The target is the CRISPR-associated endoribonuclease Cas2 from Methanosarcina acetivorans.

Target sequence: MYVVIVYDVGVERVNKVRSFLREYMNWVQNSVFEGELTKAEFLKIKSRLKELIQESSDHIIFYSSRDRKYLGIEDLGTPKADTSNII

Starting nanobody, numbered sequentially along the chain: QVQLVESGGGVVQPGRSLRLSCAASGFTSPTLLIGWYRQAPGKQRELVASILEVNGIINYADSVKGRFTISRDNSKNTMYLQMNSLKPEDTAVYYCAKLVQIYHLRSRFYWGQGTQVTVSS

Predicted complex (target, then binder):
């Protein structure tokens, strides 16, 4: 399956996340990885990322598909919607 | 200072359309992703539609596919969500979001304040 991972992870954890994703996926640019994964690899990656991040402050988006035309979307972490992001 | 401001929400009858707008200002770093999220009462916020700028891929949640269209006008720093054939289940606060590249190999999500969409007879 084709997967794209995009993330917003704090400075204290970002190097560990990047190093881990490099083991399975191709770096595209800052905070963006892509690759062809088995379903088992994708589940393992989601599980390990949950362990590595702080869910209250970090956010990861997973795009996945058997076909690039029909990417599914999943989130991990807390998407915030208050005005604290303005400043 | 960076800012995202949504507009276009309101109360409409089922089957009608709304167009949401999100004006961006103050962003000087590259954008990795633009998107719309929504949060219904008592539920977690969900990603509704996105454009992944690195490869141009557009994605929709299954619940809105075929009815909603995300678009942007980079000359105006504005993104849009066209919502057609609205259903009561689409009732939520809608948030625009930007994932922006920052230094030290990091990115950061920025959020608007949200705009209410209510679909009811």
């Amino acid at each position: 399956m084709y997967v794209v991972i995009v993330y917003d992870v704090g400075v204290e954890r970002v190097n560990k996340v990047r190093s881990f994703l490099r083991e399975y996926m191709n770096w595209v640019q800052n905070s963006v990885f892509e690759g062809e994964l088995t379903k088992a690899e994708f589940l393992k990656i989601k599980s390990r990322l949950k362990e590595l991040i702080q869910e209250s402050s970090d956010h990861i988006i997973f795009y996945s598909s058997r076909d690039r035309k029909y990417l599914g979307i999943e989130d991990l972490g807390t998407p915030k919607a208050d005005t604290s992001n303005i400043i | 200072q960076v800012q995202l401001v949504e507009s276009g929400g309101g109360v409409v009858q089922p089957g009608r359309s709304l167009r949401l707008s999100c004006a961006a200002s103050g962003f000087t770093s590259p954008t990795l992703l633009i998107g719309w999220y929504r949060q219904a009462p008592g539920k977690q916020r969900e990603l509704v539609a996105s454009i992944l700028e690195v490869n141009g891929i557009i994605n929709y949640a299954d619940s809105v596919k075929g009815r909603f269209t995300i678009s942007r006008d980079n000359s105006k720093n504005t993104m849009y969500l066209q919502m057609n054939s609205l259903k009561p289940e689409d009732t939520a606060v809608y948030y625009c979001a930007k994932l922006v590249q920052i230094y030290h190999l990091r990115s950061r999500f920025y959020w608007g304040q949200g705009t209410q969409v209510t679909v009811s007879s």

All structures and binding effects here come from computation rather than measurement.

## Candidate 1: R108N

R108N, in CDR3, slightly underperforms the starting design in silico. Neither version can be placed reliably on Cas2, so there are no contacts to explain the small cost of trading a charged arginine for a shorter, neutral side chain. The start remains the running best.

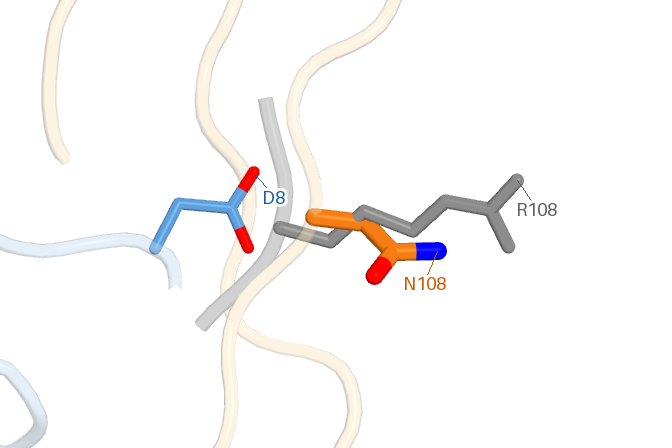
Binder mutation R108N with Cas2 D8, showing the old side chain in gray, the new one in orange and the target in blue. Throughout, dashed lines are the polar contacts of just the one model drawn; the text goes by what most predictions agree on, which may be fewer bonds.

## Candidate 2: L32V

L32V, in CDR1, is computed to be favorable and becomes the running best. With leucine the binding mode is uncertain; with valine it is defined, and the side chain just grazes Cas2 V6, Q29, N30 and V32. Such light contact suggests that the smaller residue helps by letting the loop settle against the target.

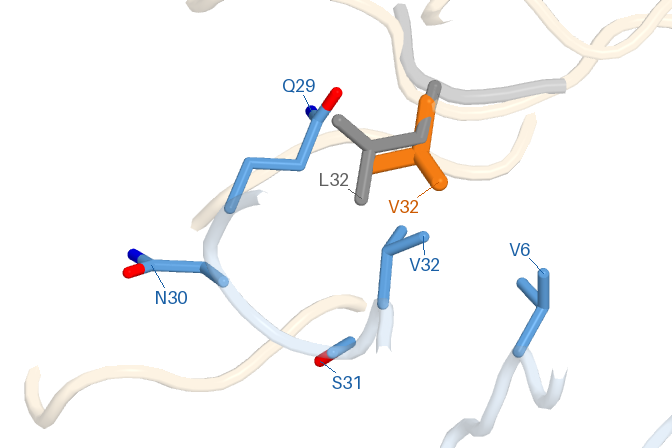
L32V among Cas2 V6, Q29, N30, S31 and V32.

## Candidate 3: L33W

Next door in CDR1, L33W is about neutral by the score and is not kept. Leucine rests against Cas2 Y63, while tryptophan also hydrogen-bonds to that tyrosine and reaches I61. Elsewhere, binder R45 gains a salt bridge to target D82, but binder Y37, L47 and L52 lose packing on target P79, I61 and Y63, respectively. The gains and losses plausibly cancel.

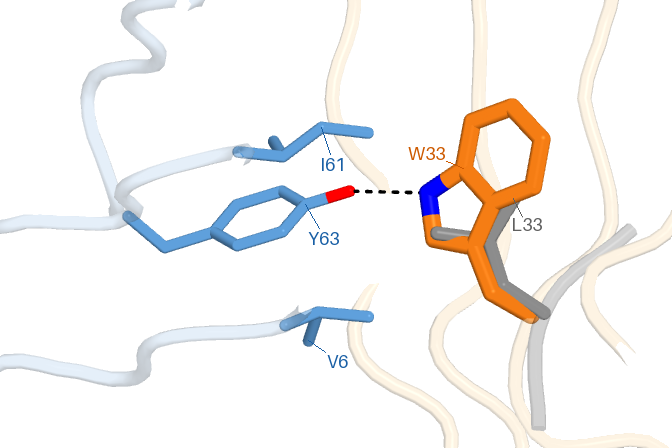
L33W beside Cas2 V6, I61 and Y63.

## Candidate 4: H104L

The CDR3 mutation H104L is expected to hurt badly. Histidine lies against Cas2 V11, and although leucine might seem a natural partner for a valine, the nanobody no longer has a reliable placement. The ring's shape or polarity may support the loop, but the contacts do not establish that. H104 stays.

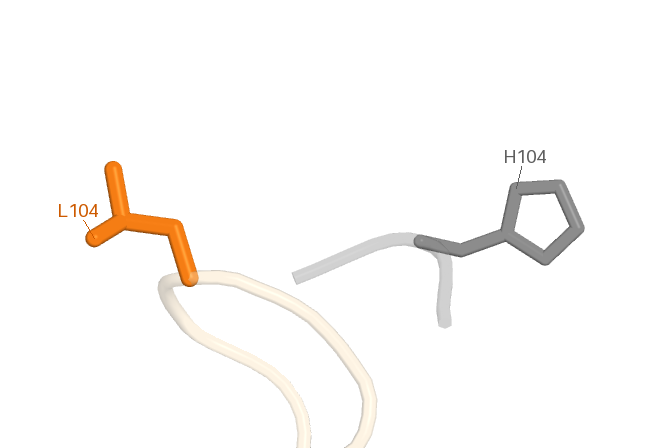
H104L, with the old binder laid onto the new pose and no target residue near enough to draw.

## Candidate 5: L105T

L105T, also in CDR3, comes out level with the running best in silico. Leucine leans on Cas2 R18 and N30, whereas the smaller, more polar threonine only brushes those residues and V14, N15 and S31. Binder Q39 and R45 pick up target T83, while binder L52 and W111 lose some packing. Leucine's hydrophobic bulk appears dispensable here, but the mutation is not carried forward.

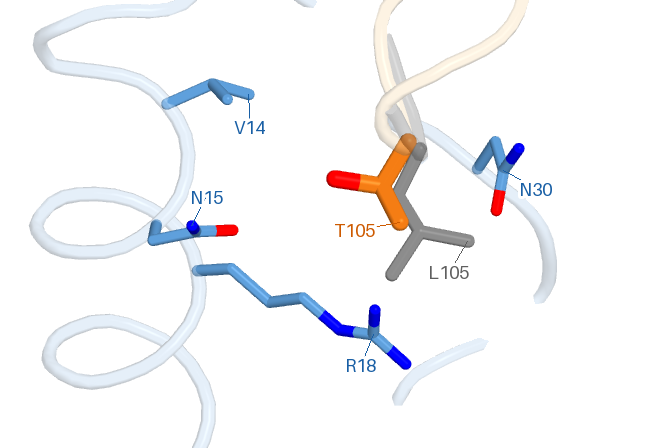
L105T near Cas2 V14, N15, R18 and N30.

## Candidate 6: N55L

In CDR2, N55L outperforms the running best in silico and joins L32V. Asparagine makes only glancing contact with Cas2 Y2 and V4, while leucine sits against the strand residues V4 and V28. A nonpolar side chain probably suits these valines better than an amide does. Nearby, binder V54 gains target Q29, and binder L52 moves from target V4 and Y63 to V32.

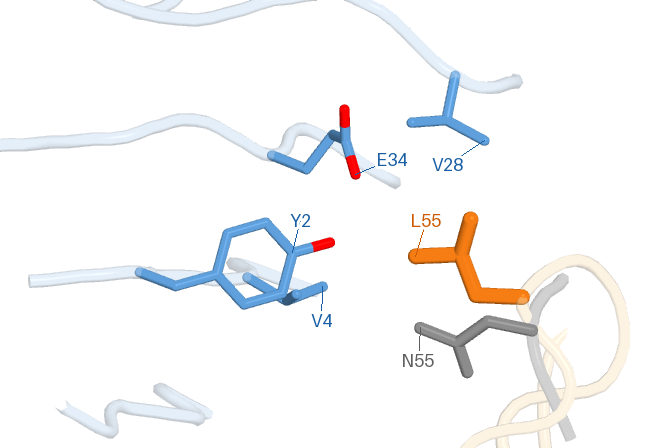
N55L with Cas2 Y2, V4, V28 and E34.

## Candidate 7: L105D

L105D is superior by the score and is added to the running best. Leucine's packing against Cas2 N30 gives way to faint contact with V14, R18, N30 and S31. Binder R108 gains a salt bridge to target D82, and binder Q101 loses its hydrogen bond to target N30.

Since threonine makes no difference on the earlier background, shrinking the side chain is probably not enough. A negative charge near target R18 may be what helps, although aspartate forms no direct salt bridge with it.

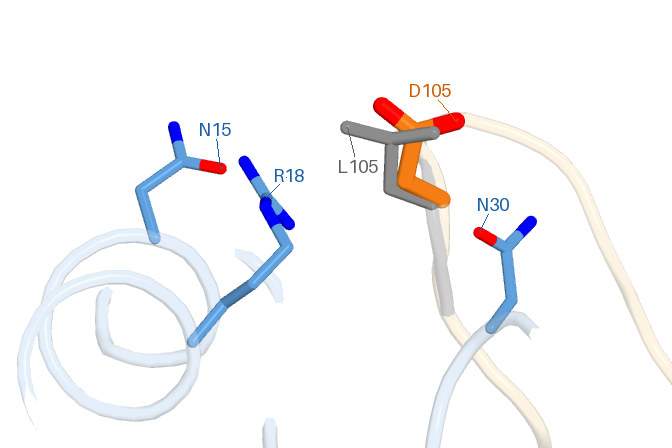
L105D alongside Cas2 N15, R18 and N30.

## Candidate 8: S29W

S29W, in CDR1, is computed to be slightly unfavorable and is dropped. Serine has no lasting contact with Cas2, and even tryptophan only skims I87 at the target's C terminus. Binder V2 and R45 gain packing, but binder L33, L52 and L55 lose it at target Y63, V32 and V28. Trading strand contacts for ones along the tail may account for the small setback.

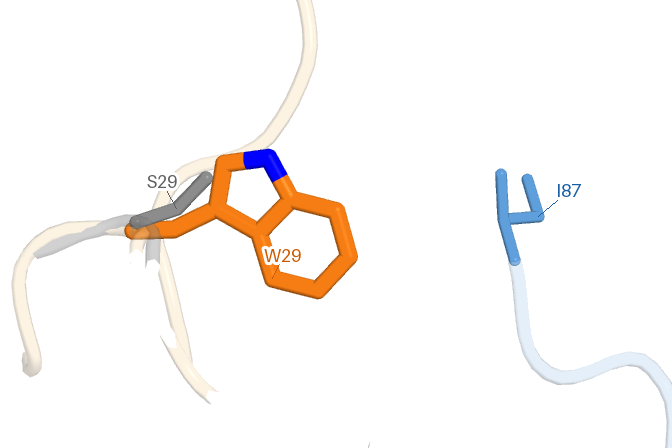
S29W next to Cas2 I87.

## Candidate 9: L99W

L99W, in CDR3, underperforms by a wide margin in silico, so leucine stays. Leucine hardly reaches Cas2 V6, Y7 and D8, while tryptophan presses against all of them plus H59 and I61. However, framework Y37 loses target H59 and P79, and framework L47 loses target I61. The large ring may wedge the framework away, so richer contact at the mutated residue can be misleading.

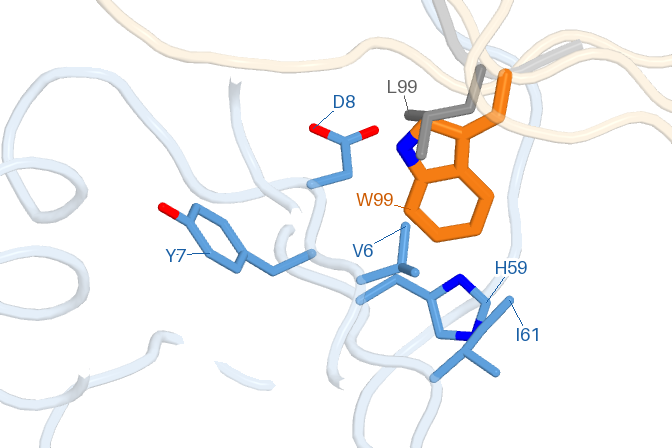
L99W among Cas2 V6, Y7, D8, H59 and I61.

## Candidate 10: L55F

L55F is expected to make little difference. Phenylalanine keeps leucine's contacts with Cas2 V4 and V28 and extends to E34. Binder R45 gains packing, but in CDR3, H104 loses target V11 and R106 loses its salt bridge to target D8. Either hydrophobic residue seems able to cover the valines, and the running best keeps leucine.

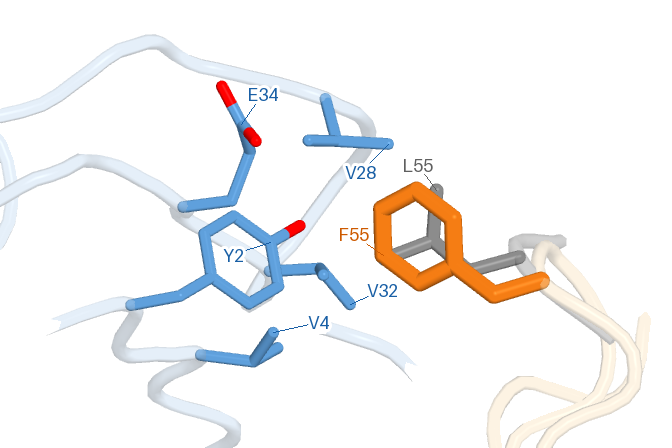
L55F with Cas2 Y2, V4, V28, V32 and E34.

## Candidate 11: N59V

The CDR2 mutation N59V is expected to help, and it enters the running best. Both side chains lie against Cas2 Y63, L71 and I73, and valine gives up asparagine's hydrogen bond to the L71 backbone. Binder L52 returns to target Y63 from V6 and V32, while binder I57 loses target L71. This patch is largely hydrophobic, so the hydrogen bond may not repay the cost of stripping water from an amide.

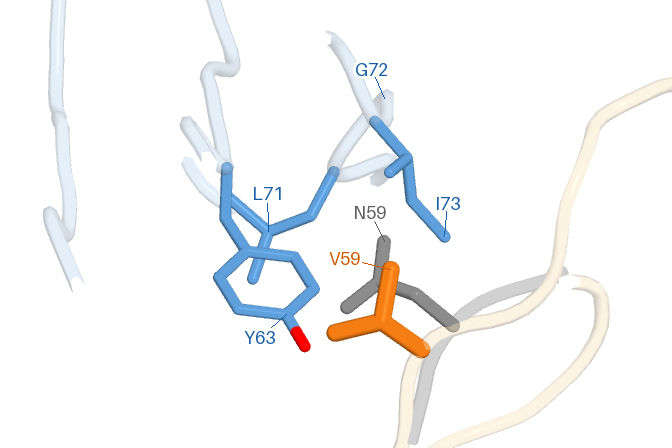
N59V against Cas2 Y63, L71, G72 and I73.

## Candidate 12: R106V

By the score, R106V in CDR3 roughly ties with the running best and is not adopted. Arginine forms a salt bridge with Cas2 D8, hydrogen-bonds to the V9 backbone and lies along G10, V11 and V14. Valine retains only V11, and binder S107 loses its backbone hydrogen bond to target S31. New contacts elsewhere, including a salt bridge from binder R45 to target D82, may compensate.

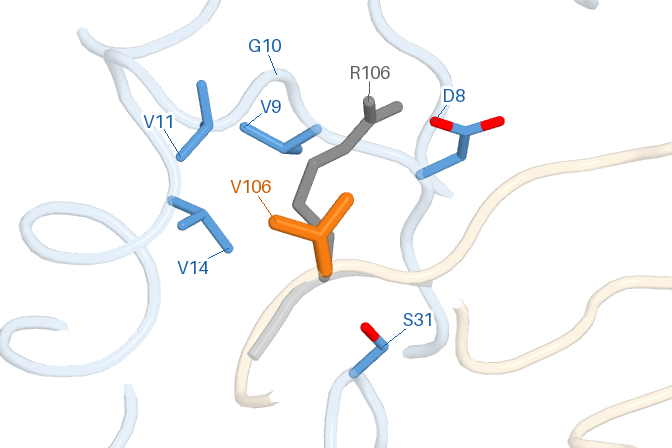
R106V with Cas2 D8, V9, G10, V11, V14 and S31.

## Candidate 13: V32Y

Binder mutation V32Y is computed to be strongly unfavorable, and valine is retained. Tyrosine adds Cas2 N30 to valine's contact with Q29, but the nanobody shifts on the target. Despite some new CDR2 contacts, binder Y37, L47 and L55 come away from target P79, I73 and V28. Since leucine is also inferior to valine here, the site probably has room only for a compact residue.

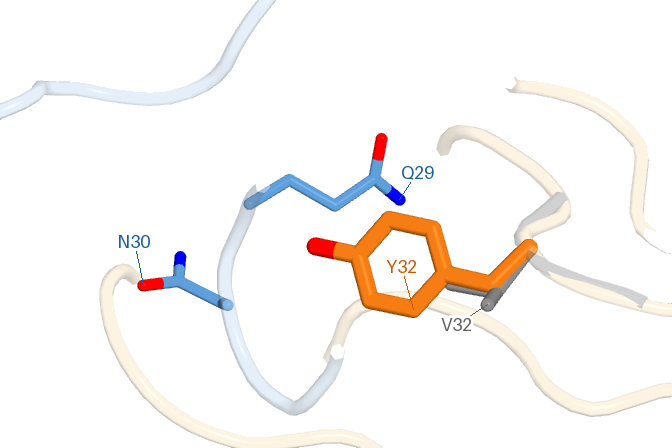
V32Y beside Cas2 Q29 and N30, with the old binder laid onto the new pose.

## Candidate 14: R108Y

R108Y is slightly inferior by the score and is left out. Arginine now only grazes Cas2 D8, and tyrosine makes similarly faint contact with D8 and K80. The framework gains contacts, but binder R106 loses target V11 and V14, and binder F109 loses target H59. Asparagine also costs a little here, so arginine may contribute through its charge or by supporting CDR3.

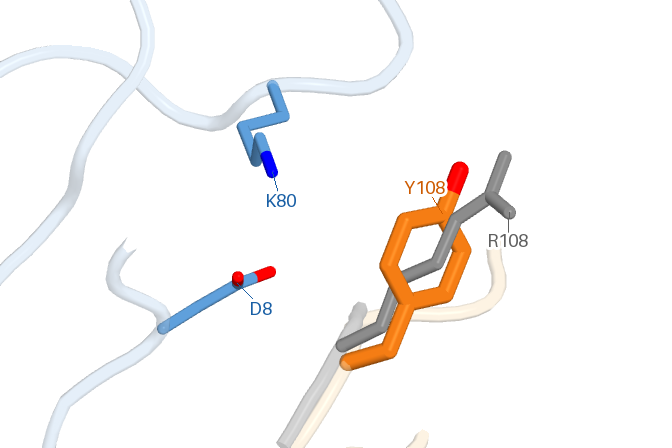
R108Y near Cas2 D8 and K80.

## What the predictions favor

The best design overall is L32V/N55L/N59V/L105D, which far outperforms the start in silico.

Final sequence: QVQLVESGGGVVQPGRSLRLSCAASGFTSPTVLIGWYRQAPGKQRELVASILEVLGIIVYADSVKGRFTISRDNSKNTMYLQMNSLKPEDTAVYYCAKLVQIYHDRSRFYWGQGTQVTVSS

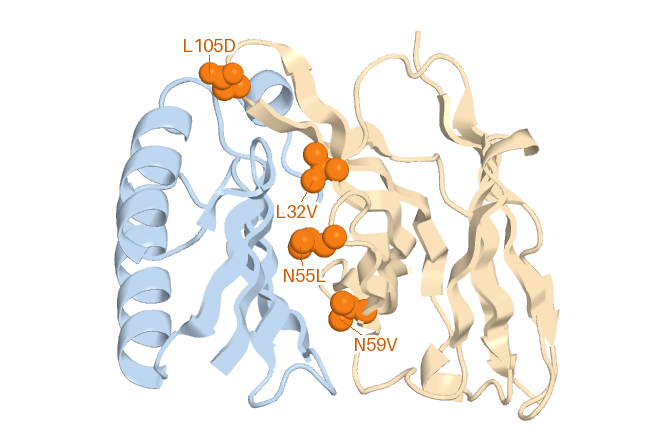
The whole final complex, with Cas2 in pale blue, the nanobody in pale orange and side chains that differ from the start as orange spheres.

Its confidently predicted interface rests largely on hydrophobic coverage of the Cas2 strands. Binder L33, L47, L52 and V59 gather around target Y63, which also hydrogen-bonds to binder S50. Binder V54 and L55 cover target V28, and framework Y37, R45 and W111 meet the target loop at P79 and K80.

CDR3 supplies much of the polar contact: R106 pairs with target D8, S107 hydrogen-bonds to target S31, and F109 bonds to target D8 through its backbone while resting on H59 and I61. Binder H104 sits against target V11.

On the binder, the predictions favor a compact valine at 32, nonpolar side chains at 55 and 59, histidine at 104, aspartate at 105 and, mildly, arginine at 108. They tolerate tryptophan at 33, phenylalanine at 55 and valine at 106 without rewarding them. They weigh slightly against tryptophan at 29, and heavily against leucine at 104, tyrosine at 32 and tryptophan at 99. Above all, they disfavor bulk that gains local contact at the expense of packing across the rest of the interface.